Target, ribosomal processing cysteine protease Prp from Synergistales: MTEISVGLKDGKKVALVAAGHTGFSGRGSDVVCAGVSALVQALFYGFQEVLKEKGLRSAIDGEKTKMSLDWSACPSQAGDVIAETVIGSLKEIARVYPDHVRILEVHVNELDF

Starting minibinder: GNSSSLSEEEIAALFKSIAKVILEVTFALAEEGASEELQREAERRLDEIGDRYGDLGRRAAEQAKRAVRRLFNR

Backbone model:
Amino acid sequence: MTEISVGLKDGKKVALVAAGHTGFSGRGSDVVCAGVSALVQALFYGFQEVLKEKGLRSAIDGEKTKMSLDWSACPSQAGDVIAETVIGSLKEIARVYPDHVRILEVHVNELDF
Amino acid sequence: GNSSSLSEEEIAALFKSIAKVILEVTFALAEEGASEELQREAERRLDEIGDRYGDLGRRAAEQAKRAVRRLFNR
């Protein structure tokens, strides 16, 4: 089970933590988790390389059971659109594969980075 | 300019298109398994998306192609 926690502040999505039982590598039924990892990395790339946001905080490591992104220090309309789009795709995975992926929205202060 | 920036609307369209490809590949792999045709079609779609949005679009598409290739190399 991969849990995705989306951090909210003032009604806006500002952070994301993705955590799983076996990490984001593996074999067989882990293809869904690999798809989640690909989308989280696309979100990271959008902030880091397309928008060139210097205030992005991240921990993305394929050997870890947790990936995190925090863009609360880099507010922008373009960033909000990227985040909504990628998180919308993650929600679609969770809808189709609820036994593999669950998404929660919580206040950003409740996230465990 | 074409080489250094995209409008907010262009950025939205770029990432919406990339995310759609990644999502569809994920579902196809989960339901049907890997095939060379699925991978080639996904990469072709990413190339088309990248070419639409200038140099930044091509770079984002190349990174997305790397992510897609990792899905097939599992």

All structures and binding outcomes described here came from computational predictions, not from measurements.

## Variant 1: F15R/R70Y

In the binder's first helix, F15 rested against target G46, V50 and I82, while R70 in the third helix only grazed target Q41. With F15R/R70Y, the model judged binding far less likely and could not place the binder reliably. Putting a charge into a nonpolar patch was a plausible cause, although R70Y may have contributed. The starting sequence remained the working design.

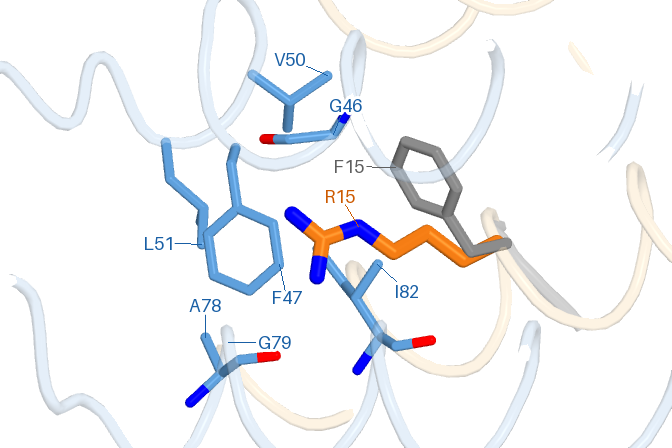
F15R overlaid on the earlier pose near target G46, V50 and I82, with the old side chain gray, the new one orange and target residues blue. Each close-up shows one of several predicted models, with close polar atoms joined by dashes; the text counts only contacts that most of the models share.

## Variant 2: L23I/Q63F

Binder L23, in helix 1, touched target E92 and I93, and Q63, in helix 3, lay against target Y45. The L23I/Q63F variant was far more likely to bind, by the model, and became the working design. I23 added target S89 to its contacts, while F63 spread across target Q41, A42 and Y45. Broader nonpolar coverage probably helped, but neither substitution was tested alone.

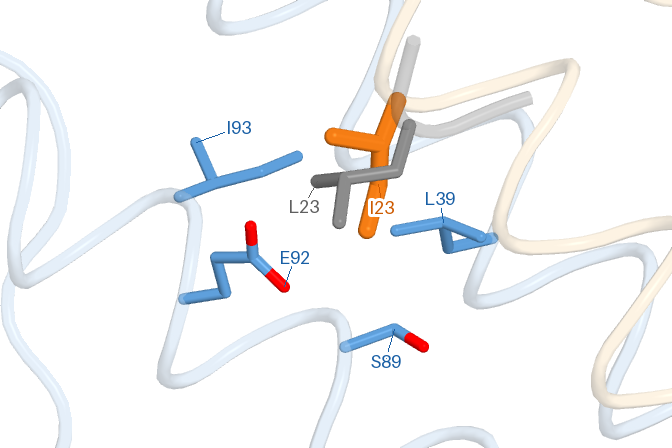
L23I beside target L39, S89, E92 and I93.

## Variant 3: T26Y/A30F

T26Y/A30F enlarged two helix 1 residues: T26, which sat against target G35, and A30, which had met target Y97 in the starting complex. Predicted binding became far less likely, and no dependable pose emerged. Glycine lets a neighboring helix approach closely, so there may have been too little room for these aromatic rings. The pair was dropped.

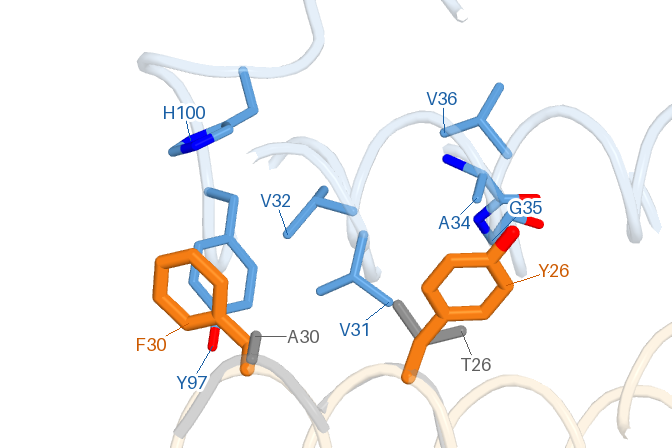
T26Y/A30F superimposed on the earlier pose, near target V31, G35 and Y97.

## Variant 4: F15Y/T26V

F15Y added a hydroxyl to the ring facing target G46, V50 and I82, and T26V removed one next to target G35. The model rated this variant less likely to bind, so it was set aside. Y15 hydrogen-bonded to the target backbone at A42 and G46 but left V50, and V26 made only glancing contacts. Binder I22 and I23 also lost contacts, suggesting that the new hydrogen bonds came at the expense of fit along the helix.

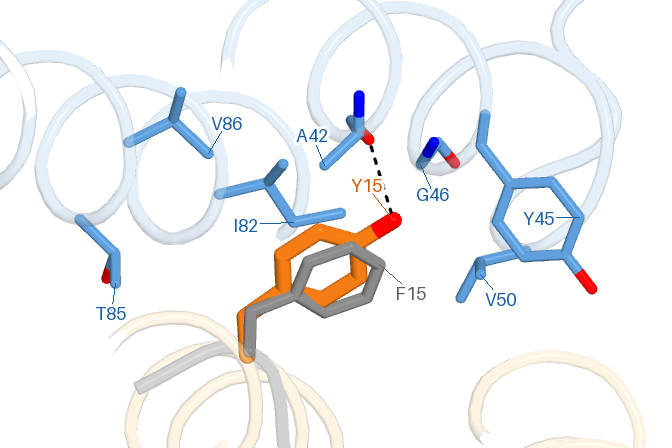
F15Y among target A42, G46, V50, I82 and V86.

## Variant 5: E8R/F27Y

Early in helix 1, binder E8 touched target Q77 and A78 and hydrogen-bonded to the A78 backbone. Farther along, F27 covered target I93, V96 and Y97. E8R/F27Y was far less likely to bind in the model and was discarded. R8 retained only Q77, Y27 lost I93, and binder T26 came away from target G35. Looser packing at both ends of the helix could explain the decline.

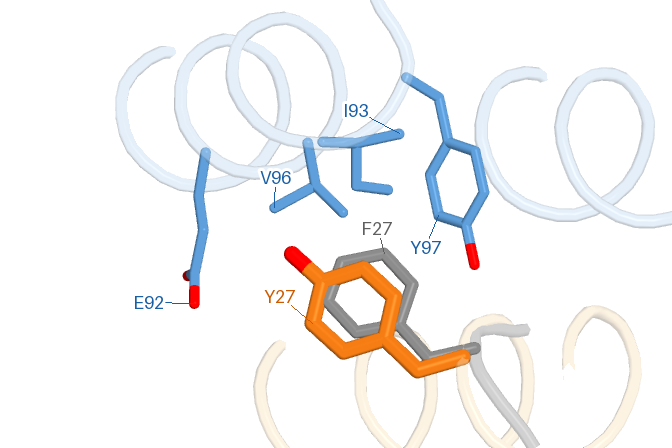
F27Y facing target E92, I93, V96 and Y97.

## Variant 6: E8R/F63Y

The same charge reversal beside target Q77 and A78 was combined with a substitution at binder F63, which lay over target Q41, A42 and Y45. By the model, E8R/F63Y was far less likely to bind than the working design, which stayed in place. R8 hydrogen-bonded to Q77 but again lost A78, and Y63 lost A42. Both E8R variants fared badly, casting suspicion on the arginine without clearing either tyrosine.

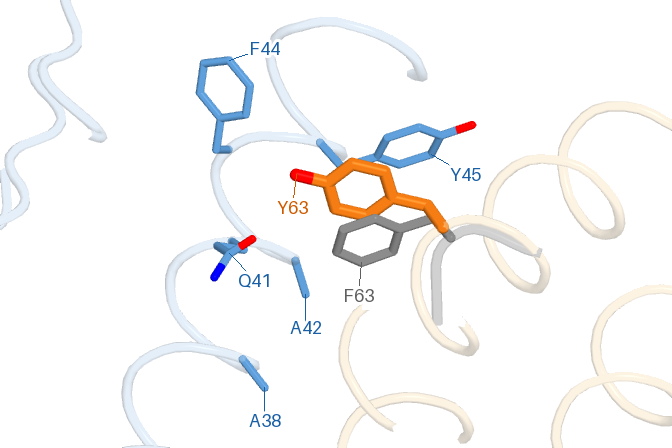
F63Y next to target Q41, A42 and Y45.

## Variant 7: A60V/F63M

In helix 3, binder A60 touched target Y45 and hydrogen-bonded to it through its backbone, one turn from the F63 ring on target Q41, A42 and Y45. A60V/F63M made binding less likely, according to the model, and was not retained. V60 still touched Y45 but lacked the hydrogen bond, and M63 lost Q41. A bulkier residue at 60 may have displaced the tyrosine, or flexible methionine may have covered this surface less well.

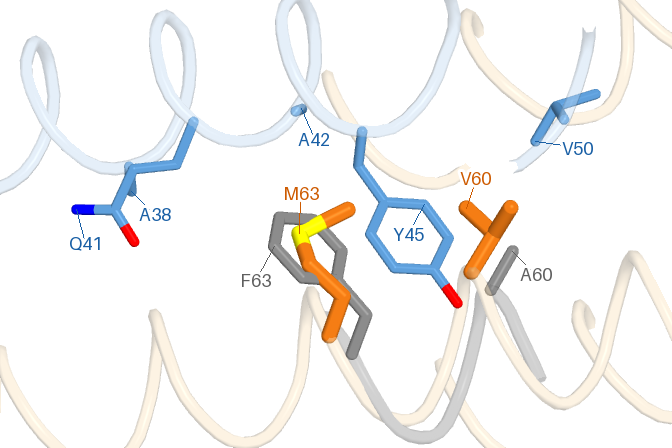
A60V/F63M near target Q41, A42 and Y45.

## Variant 8: A60E/F63M

A60E/F63M again replaced the binder's ring over target Q41, A42 and Y45, now with glutamate in place of the alanine against Y45. This variant was far less likely to bind, by the model, and was also dropped. M63 kept the ring's partners, but the backbone hydrogen bond at 60 disappeared again. Since only position 60 differed from variant 7, glutamate evidently suited it less than valine, perhaps because partly burying a charge is costly.

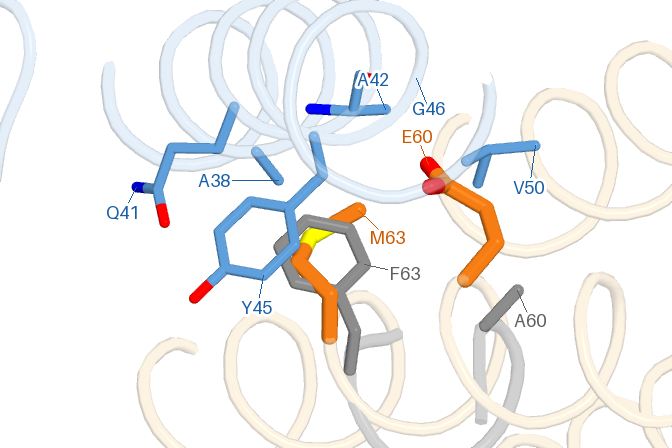
A60E/F63M with target Q41, A42, Y45 and V50.

## Variant 9: L56K/R74Q

Binder L56, in helix 3, leaned on target V50, whereas the terminal R74 had no persistent partner in the working design. The model found L56K/R74Q more likely to bind, and both substitutions were carried forward. K56 hydrogen-bonded to the V50 backbone, and Q74 settled against target V31 and A34. These gains at either end of helix 3 apparently outweighed the loss of binder E8's hydrogen bond.

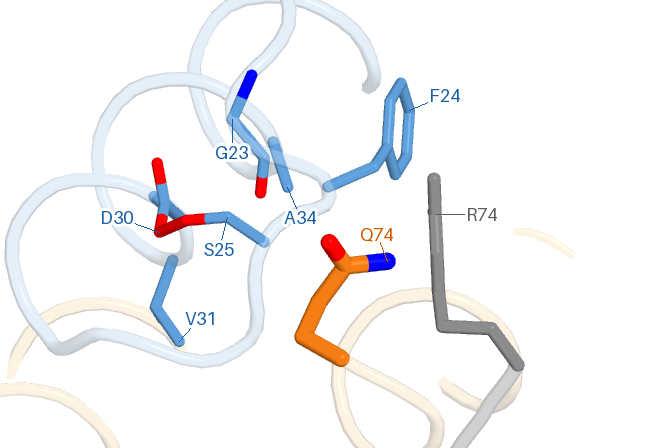
R74Q near target D30, V31 and A34, with the old binder overlaid on the new pose.

## Variant 10: I22V/F27G

I22V/F27G shortened binder I22, which had contacted target A38 and L39, and removed the side chain covering target I93, V96 and Y97. Binding was far less likely in the prediction, which gave no trustworthy pose, and the variant was abandoned. Both substitutions removed nonpolar surface, and glycine may also have destabilized helix 1.

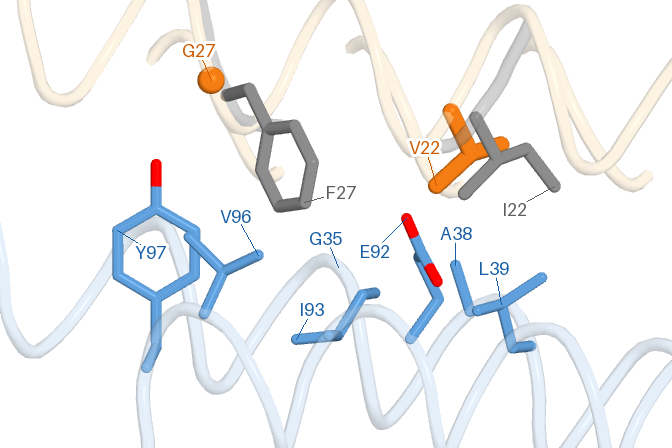
I22V/F27G with target A38, L39, I93, V96 and Y97.

## Variant 11: F63A/Q74R

F63A removed the binder's ring from target Q41, A42 and Y45, while Q74R restored arginine where glutamine touched target V31 and A34. The model ranked the pair far less likely to bind, leaving the working design unchanged. A63 reached only Y45, and R74 only V31. Binder A60 lost its hold on Y45, and binder R59 lay near the similarly charged target K52, suggesting that helix 3 had shifted unfavorably.

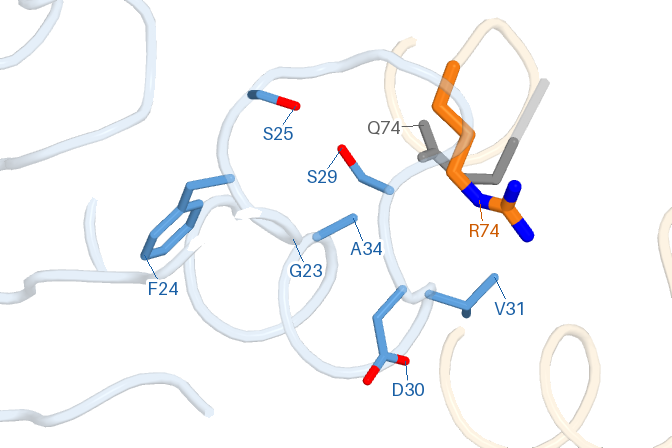
Q74R near target D30, V31 and A34.

## Variant 12: I22M/L29E

I22M/L29E altered helix 1 where I22 had met target A38 and L39 and where L29 touched target V31. By the model, binding was far less likely, with no reliable arrangement of the two chains. Glutamate was probably a poor partner for valine, and methionine may have fitted less snugly than branched isoleucine. Neither was kept.

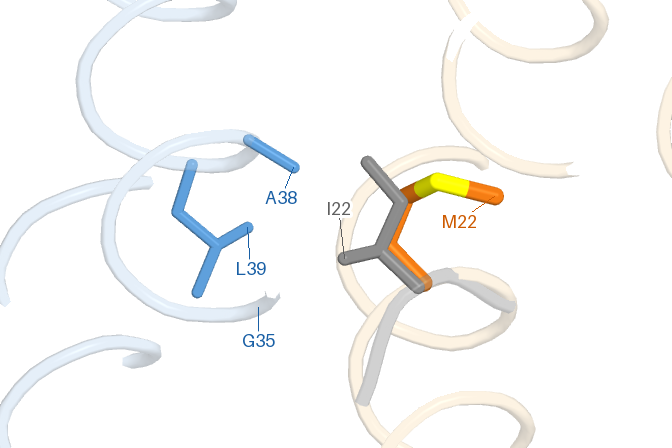
I22M laid onto the earlier pose beside target G35, A38 and L39.

## Variant 13: E31D/Q74E

Binder E31, in helix 1, hydrogen-bonded to target Y97, and the terminal Q74 rested on target V31 and A34. E31D/Q74E was about as likely to bind as the working design, by the model, and did not replace it. The shorter D31 had no lasting contact, and E74 kept only A34. The lost contacts therefore seemed dispensable, at least in this combination.

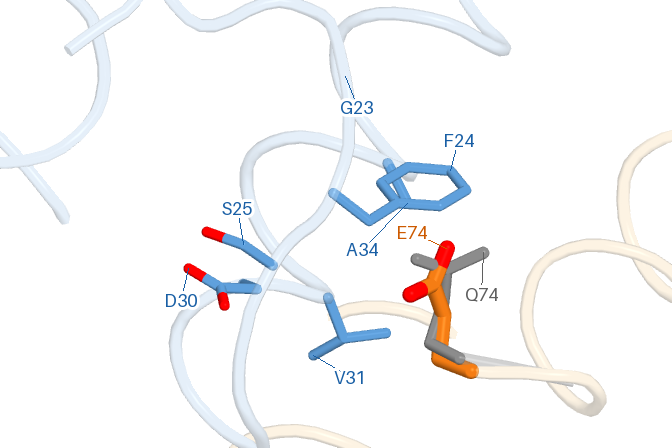
Q74E beside target D30, V31 and A34.

## Variant 14: A61V/F63A

A61V changed a helix 3 residue with no regular target contact, and F63A again took the ring off target Q41, A42 and Y45. The variant was far less likely to bind, by the model, and was rejected. No credible pose was found. Together with variant 11, this pointed to the ring as an anchor, although valine might also have disturbed the binder's fold.

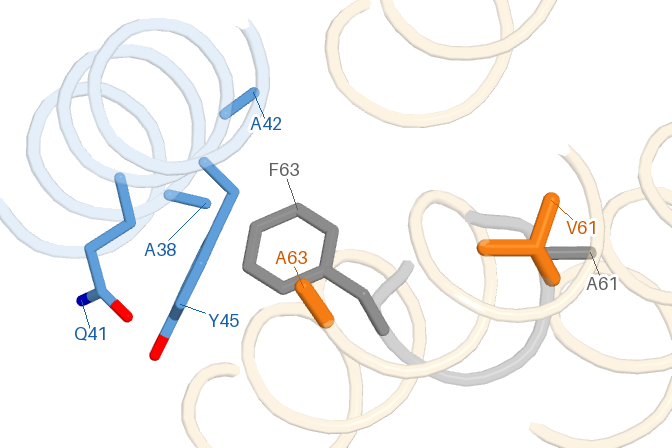
A61V/F63A with target A38, Q41, A42 and Y45.

## Variant 15: I23V/L71I

Binder I23 contacted target S89, E92 and I93, while L71, late in helix 3, touched target A34. With I23V/L71I, the model considered binding more likely, and this became the working design. V23 gave up E92, and I71 added target G35. Binder A30 and A67 gained contacts with target Y97 and A38, respectively, and E8 recovered its hydrogen bond. The compact, branched side chains may have let both helices settle better.

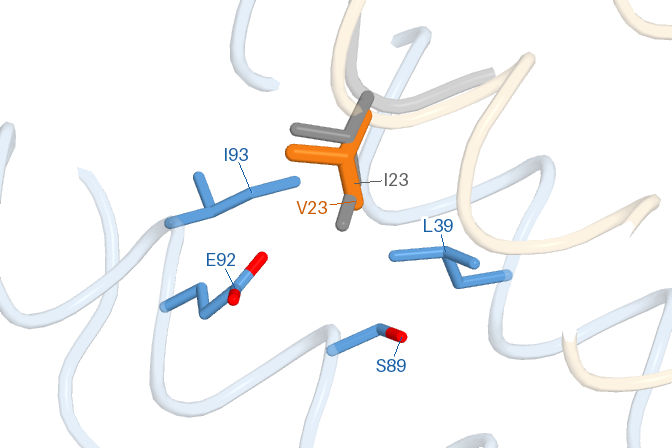
I23V facing target S89, E92 and I93.

## Variant 16: A12L/T26N

In helix 1, binder A12 just brushed target V81, and T26 fitted against target V31 and G35. A12L/T26N came out far less likely to bind in the model, which could not settle on a pose, so it went no further. Leucine may have crowded V81, or asparagine may have been too polar for its site. Every replacement of T26 had accompanied a decline, though always with a second substitution.

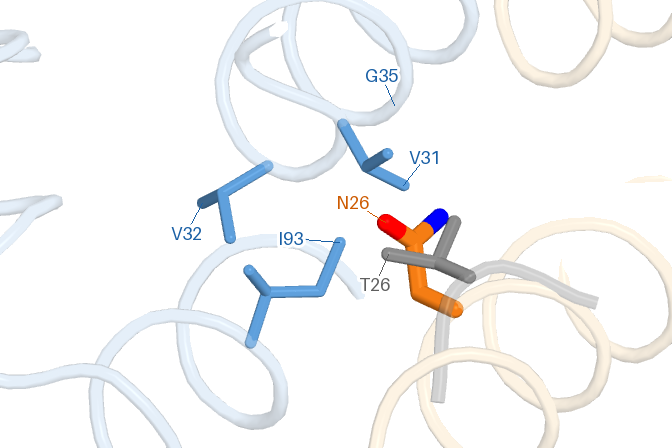
T26N near target V31, V32, G35 and I93.

## Variant 17: E8L/A19T

Binder E8 touched target Q77 and hydrogen-bonded to the A78 backbone, while A19, midway along helix 1, only skimmed target L39, T85 and S89. E8L/A19T was more likely to bind, by the model, and became the working design. L8 gave up the hydrogen bond but covered Q77, A78 and V81 of the target. T19 filled space against target L39 and V86 and hydrogen-bonded to S89. Both seemed suited to their surroundings, so the credit could not be divided.

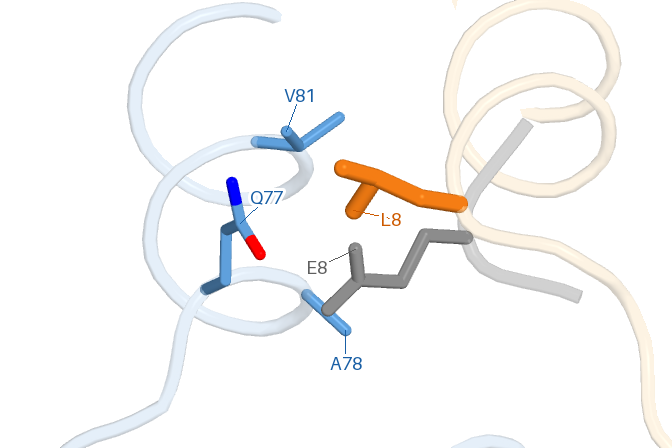
E8L against target Q77, A78 and V81.

## Variant 18: F27K/A30V

Binder F27 now spanned target E92, I93, V96 and Y97, and A30 touched target F24. F27K/A30V left the modelled likelihood of binding essentially unchanged and was not adopted. K27 formed a salt bridge with E92 and still touched Y97, while V30 met target G28, V31 and Y97. The charge pair and added packing may have compensated for the missing ring.

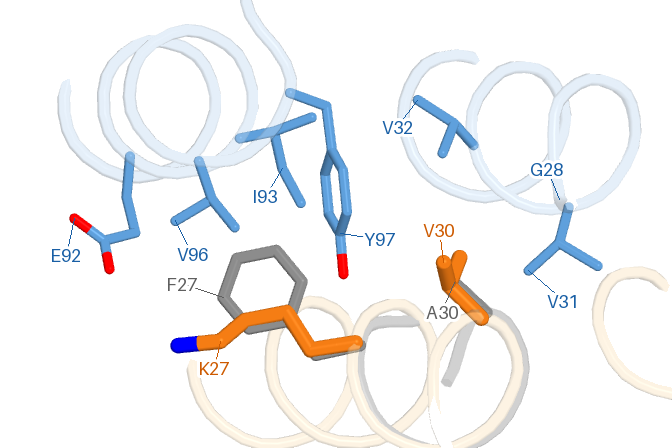
F27K/A30V among target G28, V31, E92 and Y97.

## The final design and what the target favors

Variant 17 was the best overall, carrying E8L/A19T/L23V/L56K/Q63F/L71I/R74Q. It had a confidently predicted interface and was far more likely to bind than the starting design, by the model.

Final sequence: GNSSSLSLEEIAALFKSITKVIVEVTFALAEEGASEELQREAERRLDEIGDRYGDKGRRAAEFAKRAVRRIFNQ

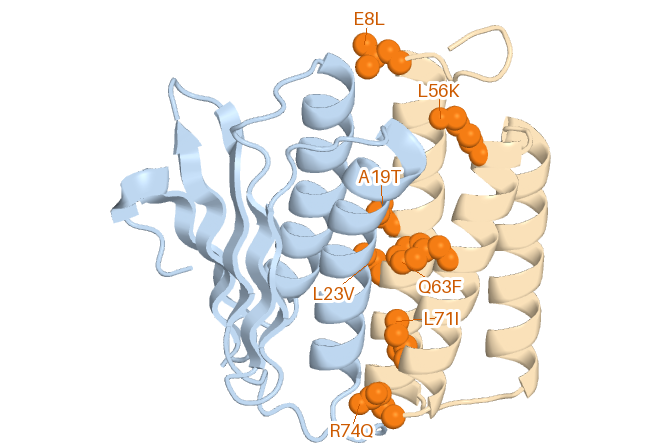
The final complex, with the target pale blue, the binder pale orange and side chains that differ from the start as orange spheres.

The predictions favored a largely nonpolar face on binder helix 1: leucine at 8 against target A78 and V81, phenylalanine at 15 over G46, V50 and I82, isoleucine at 22 against L39, and compact valine at 23 beside S89. Threonine suited both 19, where it hydrogen-bonded to target S89, and 26, close to target G35. Binder position 27 accepted phenylalanine or, alongside valine at 30, a lysine paired with target E92.

On helix 3, the model preferred phenylalanine at 63 across target Q41, A42 and Y45, with small alanine at 60 preserving a backbone hydrogen bond to Y45. Lysine at 56 reached the target's V50 backbone, while isoleucine at 71 and glutamine at 74 covered the surface around target A34.

Since substitutions came in pairs, most single-position preferences remained inferences. The predictions argued against charge at binder positions 15, 29 and 60, arginine at 8, bulky rings at 26 and 30, glycine at 27, and replacing I22 or F63. New hydrogen bonds appeared to help when the surrounding packing held, but did not rescue variants in which it loosened.